# Redesigning a minibinder against a Pseudidiomarina DUF3718 protein

The target was a DUF3718 domain-containing protein from Pseudidiomarina.

Target sequence: MLRVVSYCLSAVLGATMLMSPTQTAHAQYRFETEEIALVFCAYARDNETQRLQYKLRELRIRMRDVYSSIRCNGASLIQFAMKSNSQDIGSFIARSVTLEGLRTMDDYRWARENGYLDTEIGETLKFRFENDLN

Starting binder sequence: QLEDFNFMYLEFFKDYGMEEMAEEIKELLEEQGFKTIEEANEVLRKAHRELFGEEILDLPKEERKKLLKERFKKLKEFIKEEAKKRKQ

Co-folded model of the target and the binder:
Amino acid sequence: MLRVVSYCLSAVLGATMLMSPTQTAHAQYRFETEEIALVFCAYARDNETQRLQYKLRELRIRMRDVYSSIRCNGASLIQFAMKSNSQDIGSFIARSVTLEGLRTMDDYRWARENGYLDTEIGETLKFRFENDLN
Amino acid sequence: QLEDFNFMYLEFFKDYGMEEMAEEIKELLEEQGFKTIEEANEVLRKAHRELFGEEILDLPKEERKKLLKERFKKLKEFIKEEAKKRKQ
């Protein structure tokens, strides 16, 4: 299938590449990610760190593997945790994901602009970007 | 068949101690004759959006649980209606 998609050389089929809207990176995970997002977002709202950890183990996935594809009412898990004052789970997630994931979701800038840098989650974000801060 | 991880939405009910409601929805989905887990999950997602919206995540946990219980009958009705539409 990927060979066929990348091989669409017809000028008429150029629109095929333009049909990669919101769930573009990993179409094969779209279905499961949306359902995982609902559950994980509720954990973030409720500051239920242990439930998140257990569910990750149960599903045999890592937070870093799914982080950048999850949205909680448009926010990242960390942003949603900050808005919800869920300091334990938000700090756990901020320690558990890659710097690339944090940059992709723009979590440091978002935290700064919304006044969350002086929280436990915000301090964790500052630590993660320590070499990039002046 | 309809028992695997692809019904993660029903885990939402189970996490809140509403396991009987989760099982009732699972049985209802099986009774409707959806042939794939993907189709059944599409119906569940549509039902969630129609009955709860994304604003359910902005509610405190206890209010979220209350809303799920209050709309459980409507959720079942919606699933039956969607099943009829997909058969013709």
């Amino acid at each position: 299938m990927l060979r066929v998609v990348s091989y669409c050389l017809s000028a008429v089929l150029g629109a095929t590449m333009l049909m990669s809207p919101t769930q573009t990176a990993h179409a094969q995970y779209r279905f499961e990610t949306e359902e995982i997002a609902l559950v994980f977002c509720a954990y973030a709202r409720d500051n239920e760190t242990q439930r998140l950890q257990y569910k990750l183990r149960e599903l045999r996935i890592r937070m870093r593997d799914v982080y950048s594809s999850i949205r909680c009412n448009g926010a990242s898990l960390i942003q949603f945790a900050m808005k919800s004052n869920s300091q334990d789970i938000g700090s756990f997630i901020a320690r558990s994901v890659t710097l690339e994931g944090l940059r992709t979701m723009d979590d440091y800038r978002w935290a700064r602009e919304n006044g969350y840098l002086d929280t436990e989650i915000g301090e964790t974000l500052k630590f993660r970007f320590e070499n990039d801060l002046n | 068949q309809l028992e695997d991880f692809n019904f993660m939405y029903l885990e939402f009910f189970k996490d809140y101690g509403m396991e009987e409601m989760a099982e009732e929805i699972k049985e209802l989905l099986e009774e409707q004759g959806f042939k794939t887990i993907e189709e059944a999950n599409e119906v569940l997602r549509k039902a969630h959006r129609e009955l709860f919206g994304e604003e359910i995540l902005d509610l405190p946990k206890e209010e979220r649980k209350k809303l799920l219980k209050e709309r459980f009958k409507k959720l079942k009705e919606f699933i039956k209606e969607e099943a009829k539409k997909r058969k013709q």

All structures and binding outcomes here are predictions from a modelled interface, not measurements.

## 1. M8N and D15A

Both replacements sat in binder helix 1, where M8 lay against target E35, V39 and L59, and D15 hydrogen-bonded to target Y43 and formed a salt bridge with R51. The variant was predicted to bind far worse than the starting design, which remained the incumbent. It could not be placed reliably; lost nonpolar packing, lost polar bonds or both may explain why.

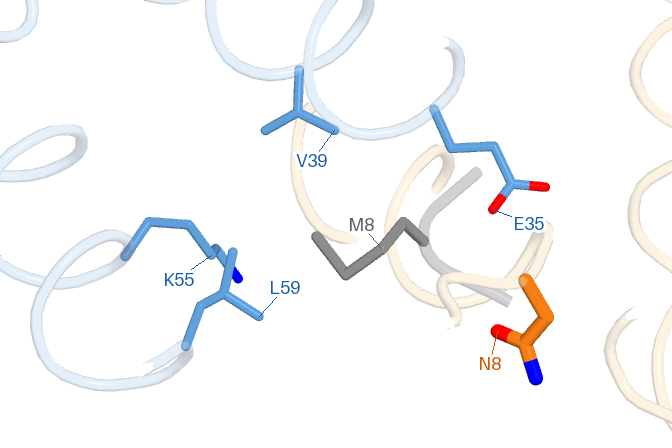
M8N with target E35, V39, K55 and L59, showing the old side chain in gray, the new in orange and target residues in blue. Each close-up shows one of several predicted models, with close polar atoms joined by dashes; some don't hold up in repeat predictions, and the text doesn't count them.

## 2. F12E

Binder F12, also in helix 1, rested on target L38 and A42. Glutamate made the modelled interaction much weaker and was dropped. No dependable binding mode emerged, probably because a carboxylate is costly to bury against nonpolar side chains.

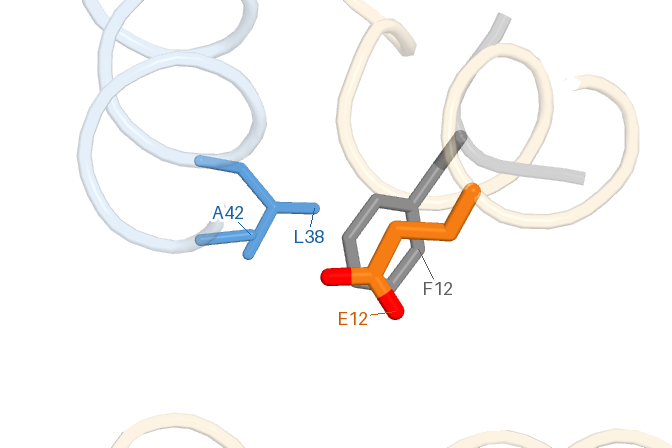
F12E beside target L38 and A42.

## 3. R45I and R64P

Binder R45 in helix 3 touched target E34 and paired with E35; binder R64 in helix 5 paired with target D46, near the target's own R45. This variant was a far poorer predicted binder and was discarded. Its placement was uncertain. Either missing salt bridge could matter, and proline might also distort helix 5.

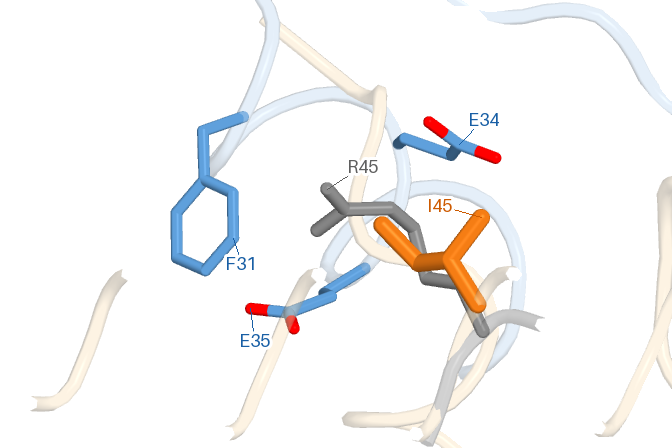
R45I near target F31, E34 and E35.

## 4. H48F and E54F

Binder H48 in helix 3 leaned on target L38, while E54 in helix 4 made a backbone hydrogen bond to target N73. The pair was predicted to stabilize the complex, and the variant became the incumbent. F48 had no persistent target partner, whereas F54 covered target E34, A37 and L38. Added nonpolar contact or better packing within the binder could be responsible, but the replacements were not separated.

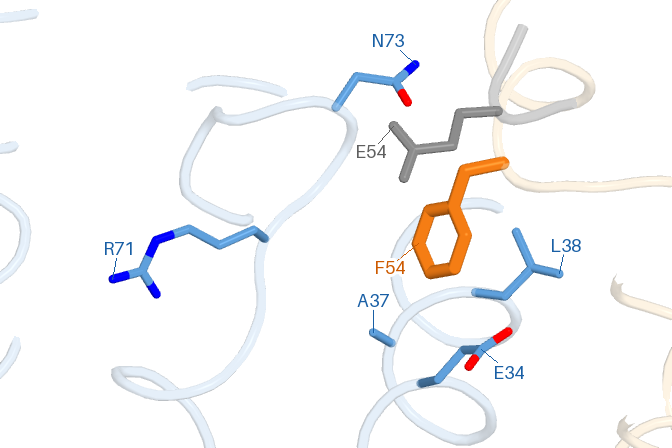
E54F among target E34, A37, L38, R71 and N73.

## 5. L28I and F48H

Neither binder L28 in helix 2 nor F48 consistently touched the target. The variant was predicted to bind worse, so both were retained. The restored histidine did regain target L38, which hints that phenylalanine helped through the binder's own fold, although L28I could equally have caused the loss.

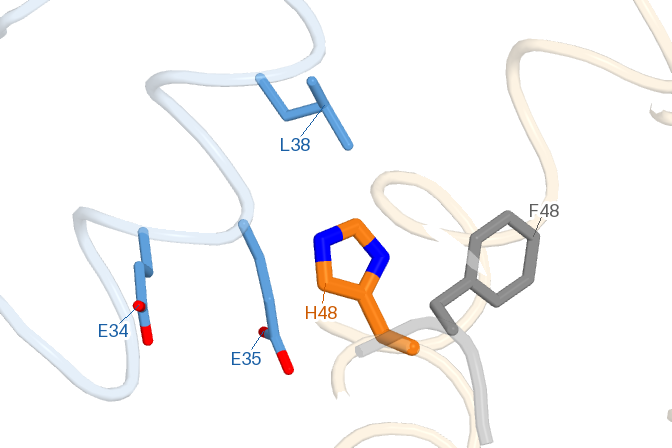
F48H near target E34, E35 and L38.

## 6. F54G

This replacement removed the binder ring lying over target E34, A37 and L38. Predicted binding was about unchanged, and F54 stayed. The binder shifted, G54 made a backbone hydrogen bond to target N73, and binder E38 paired with target R30. These contacts may have compensated; the ring itself appeared dispensable.

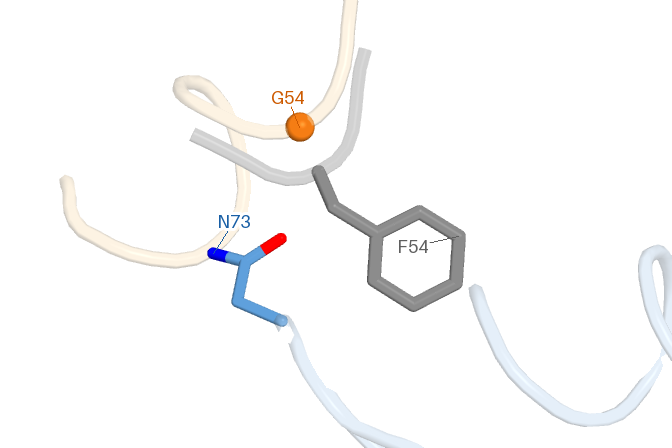
F54G beside target N73.

## 7. R64K

Binder R64 formed a salt bridge with target D46 while sitting near the like charge of target R45. Lysine weakened the modelled interaction and was not kept. The bridge survived, but the binder moved and its L57 lost a backbone hydrogen bond to target R45. Arginine's reach and hydrogen-bonding geometry seemed to matter beyond its charge.

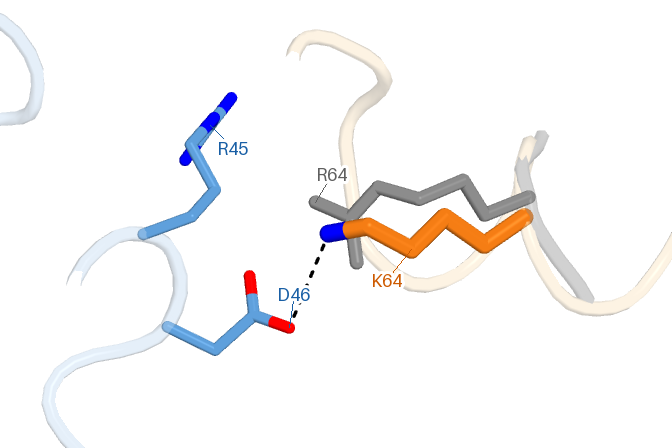
R64K with target R45 and D46.

## 8. G53N and R64Q

Binder G53, in a loop, only grazed target L38, while R64 held target D46. By the model, this variant was far less likely to bind, and the incumbent stood. No clear arrangement emerged. Glutamine cannot form a salt bridge, and replacing glycine may have strained the loop, so either could have contributed.

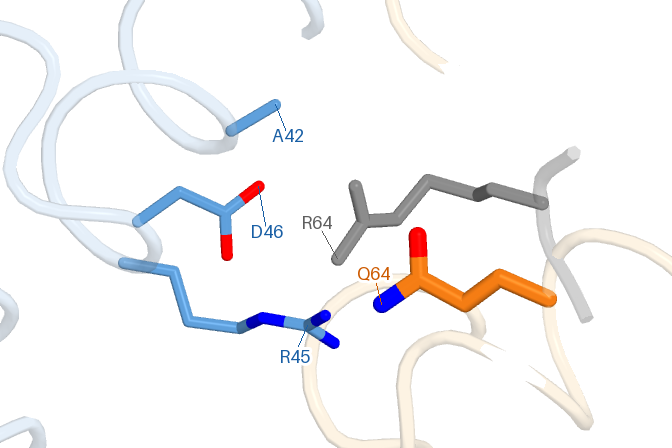
R64Q near target A42, R45 and D46.

## 9. E11Y

In helix 1, binder E11 lay against target K55 and paired with its charge. Tyrosine left the modelled interaction much the same and was not adopted. It still lay along K55 and hydrogen-bonded to both K55 and target E58, plausibly an even trade for the salt bridge.

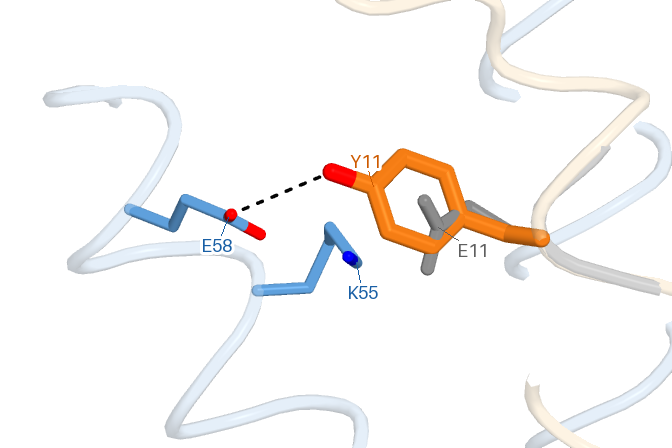
E11Y with target K55 and E58.

## 10. F12A and D15N

In the incumbent, F12 covered target L38, V39 and A42, and D15 engaged target Y43 and R51. Replacing both was predicted to destabilize the complex severely, so neither change was kept. The binder's position became uncertain, perhaps through lost hydrophobic bulk, lost charge or both.

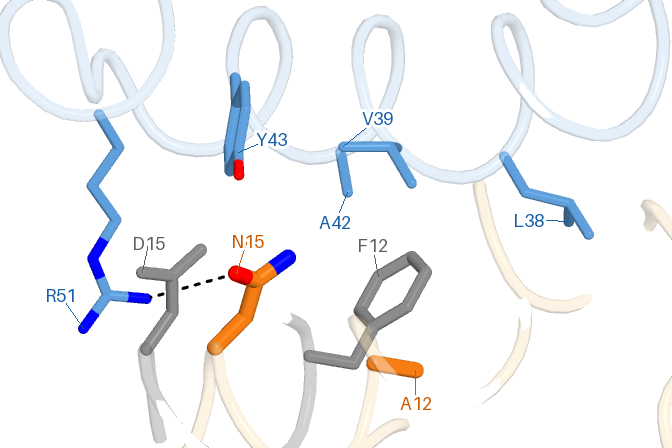
D15N and F12A with target L38, V39, A42, Y43 and R51.

## 11. F12A

Here only the binder ring over target L38, V39 and A42 was removed. The result was a far poorer predicted binder than the incumbent, which stayed. Again no trustworthy complex emerged, so F12A sufficed for a large loss. Together with F12E, this suggested that the patch needed a large nonpolar partner.

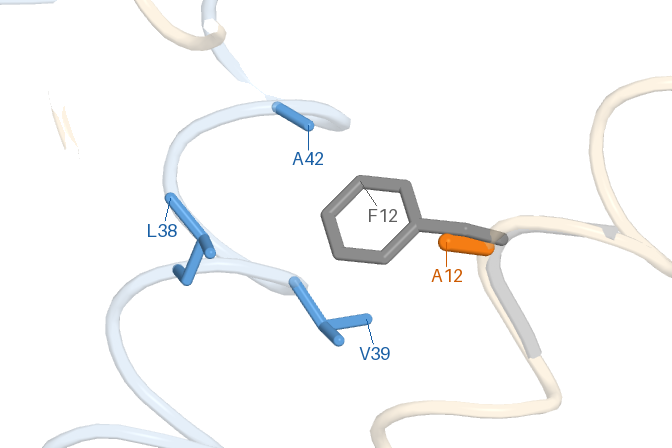
F12A beside target L38, V39 and A42.

## 12. M8A and D15K

Binder M8 contacted target E35, V39 and L59, while D15 bonded to target Y43 and R51. The variant was predicted to bind far worse and was set aside. It had no reliable placement. Alanine would surrender methionine's packing, and lysine might repel target R51, but the effects could not be disentangled.

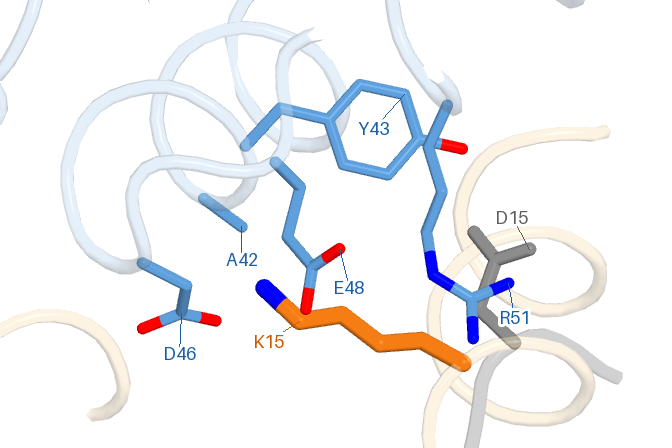
D15K among target A42, Y43, D46, E48 and R51.

## 13. R49Y

Binder R49 in helix 3 formed a salt bridge with target E34. With tyrosine the modelled interaction got weaker, so arginine remained. The binder shifted, Y49 lay against E34 and hydrogen-bonded to its backbone, and binder M8 lost target E35. Neutral contacts apparently could not replace charge pairing at this acidic stretch.

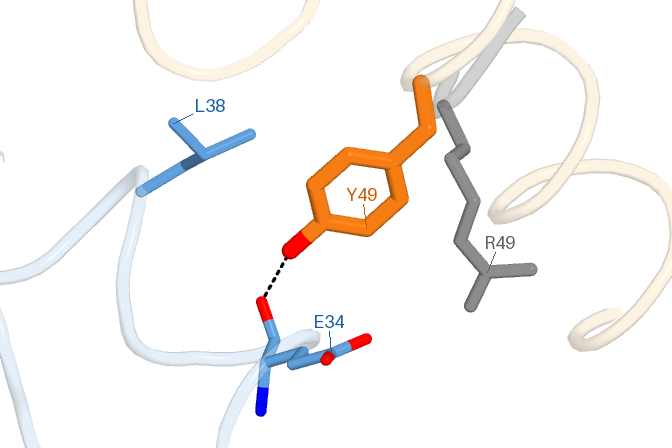
R49Y with target E34 and L38.

## 14. D15L

Binder D15, hydrogen-bonded to target Y43 and paired with R51, was now replaced alone. Leucine gave a better predicted binder, which became the incumbent. L15 nestled against target A42, Y43 and E48; binder M8 gained target F40, although binder F12 lost target L38 and V39. Nonpolar coverage may have outweighed the polar bonds, and removing a negative charge near target E48 could also have helped. Aspartate was therefore not required, whatever the earlier paired replacements had suggested.

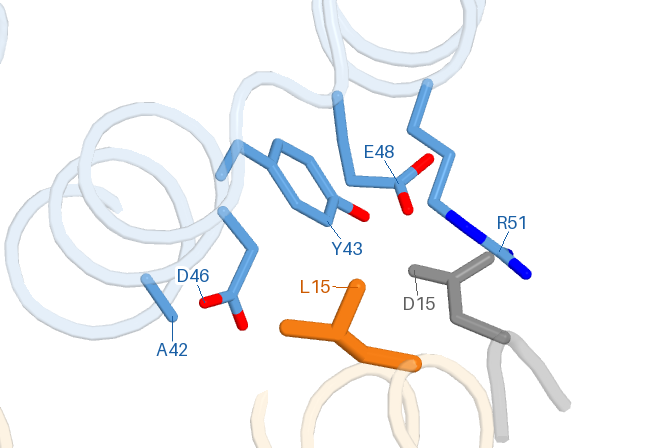
D15L among target A42, Y43, D46, E48 and R51.

## 15. Y9L

Binder Y9 in helix 1 rested against target E35 and L38. The variant was predicted to bind about as well as the incumbent, which kept its tyrosine. Leucine touched the same residues, suggesting that neither the aromatic ring nor its hydroxyl was essential.

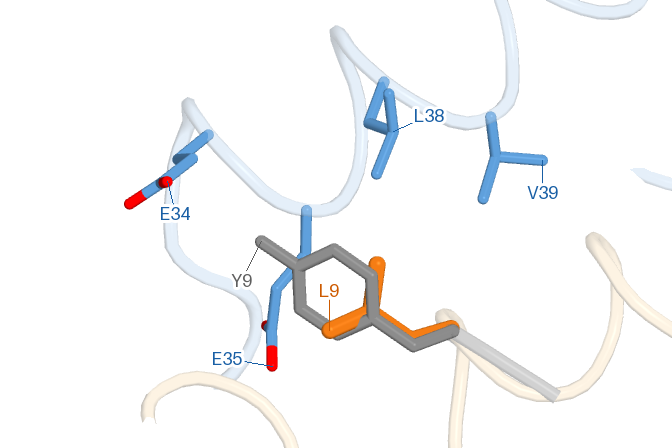
Y9L near target E34, E35, L38 and V39.

## 16. I37Q and F52L

Binder I37 and F52, both in helix 3, lacked lasting target contacts. Replacing them strengthened the modelled interaction, and both changes were kept. Q37 reached target Y29 in a loop, while L52 still had no regular target partner. The new contact may have helped, but so might altered packing within the binder.

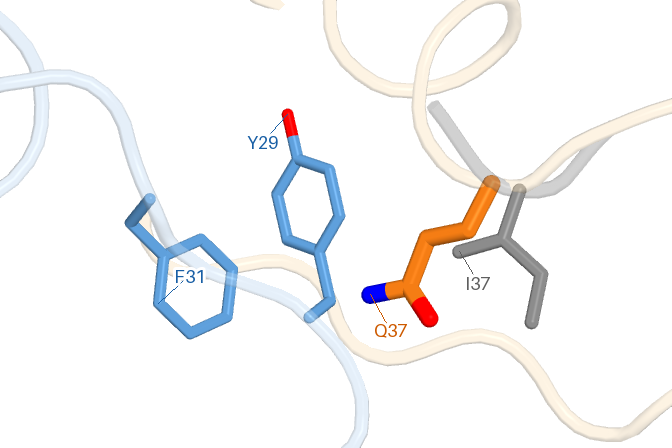
I37Q beside target Y29 and F31.

## What the target wants from a binder

The best design was variant 16, carrying D15L, I37Q, H48F, F52L and E54F. It was predicted to bind far better than the start, with a confidently modelled interface.

Final binder sequence: QLEDFNFMYLEFFKLYGMEEMAEEIKELLEEQGFKTQEEANEVLRKAFRELLGFEILDLPKEERKKLLKERFKKLKEFIKEEAKKRKQ

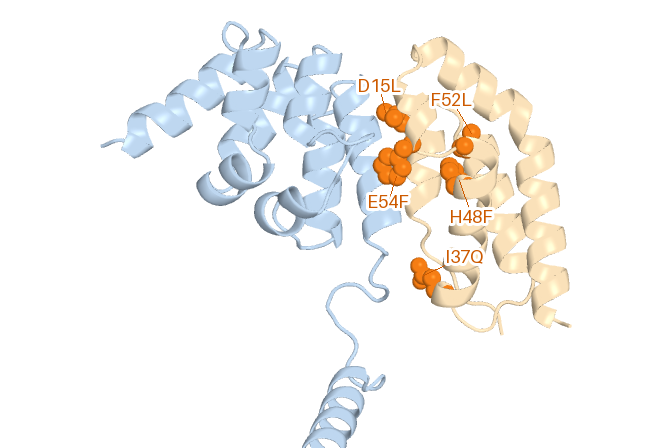
The final complex, with the target pale blue, the binder pale orange and side chains that differ from the start as orange spheres.

The predictions favored a nonpolar core over target L38, V39, A42 and Y43, with phenylalanine at binder position 12 and leucine at 15. Binder M8 probably belonged to this core, though it was never replaced alone, as did the untested L57. Around it, they favored binder arginines facing target acids: R49 with E34, R64 with D46 and, less certainly, R45 with E35.

Binder positions 9, 11 and 54 tolerated leucine, tyrosine and glycine respectively. Binder F48 with F54, and Q37 with L52, were favored as pairs. By the model, the changes to avoid were a small or acidic residue at binder position 12, tyrosine at 49, even a conservative lysine at 64, and probably a short side chain at 8.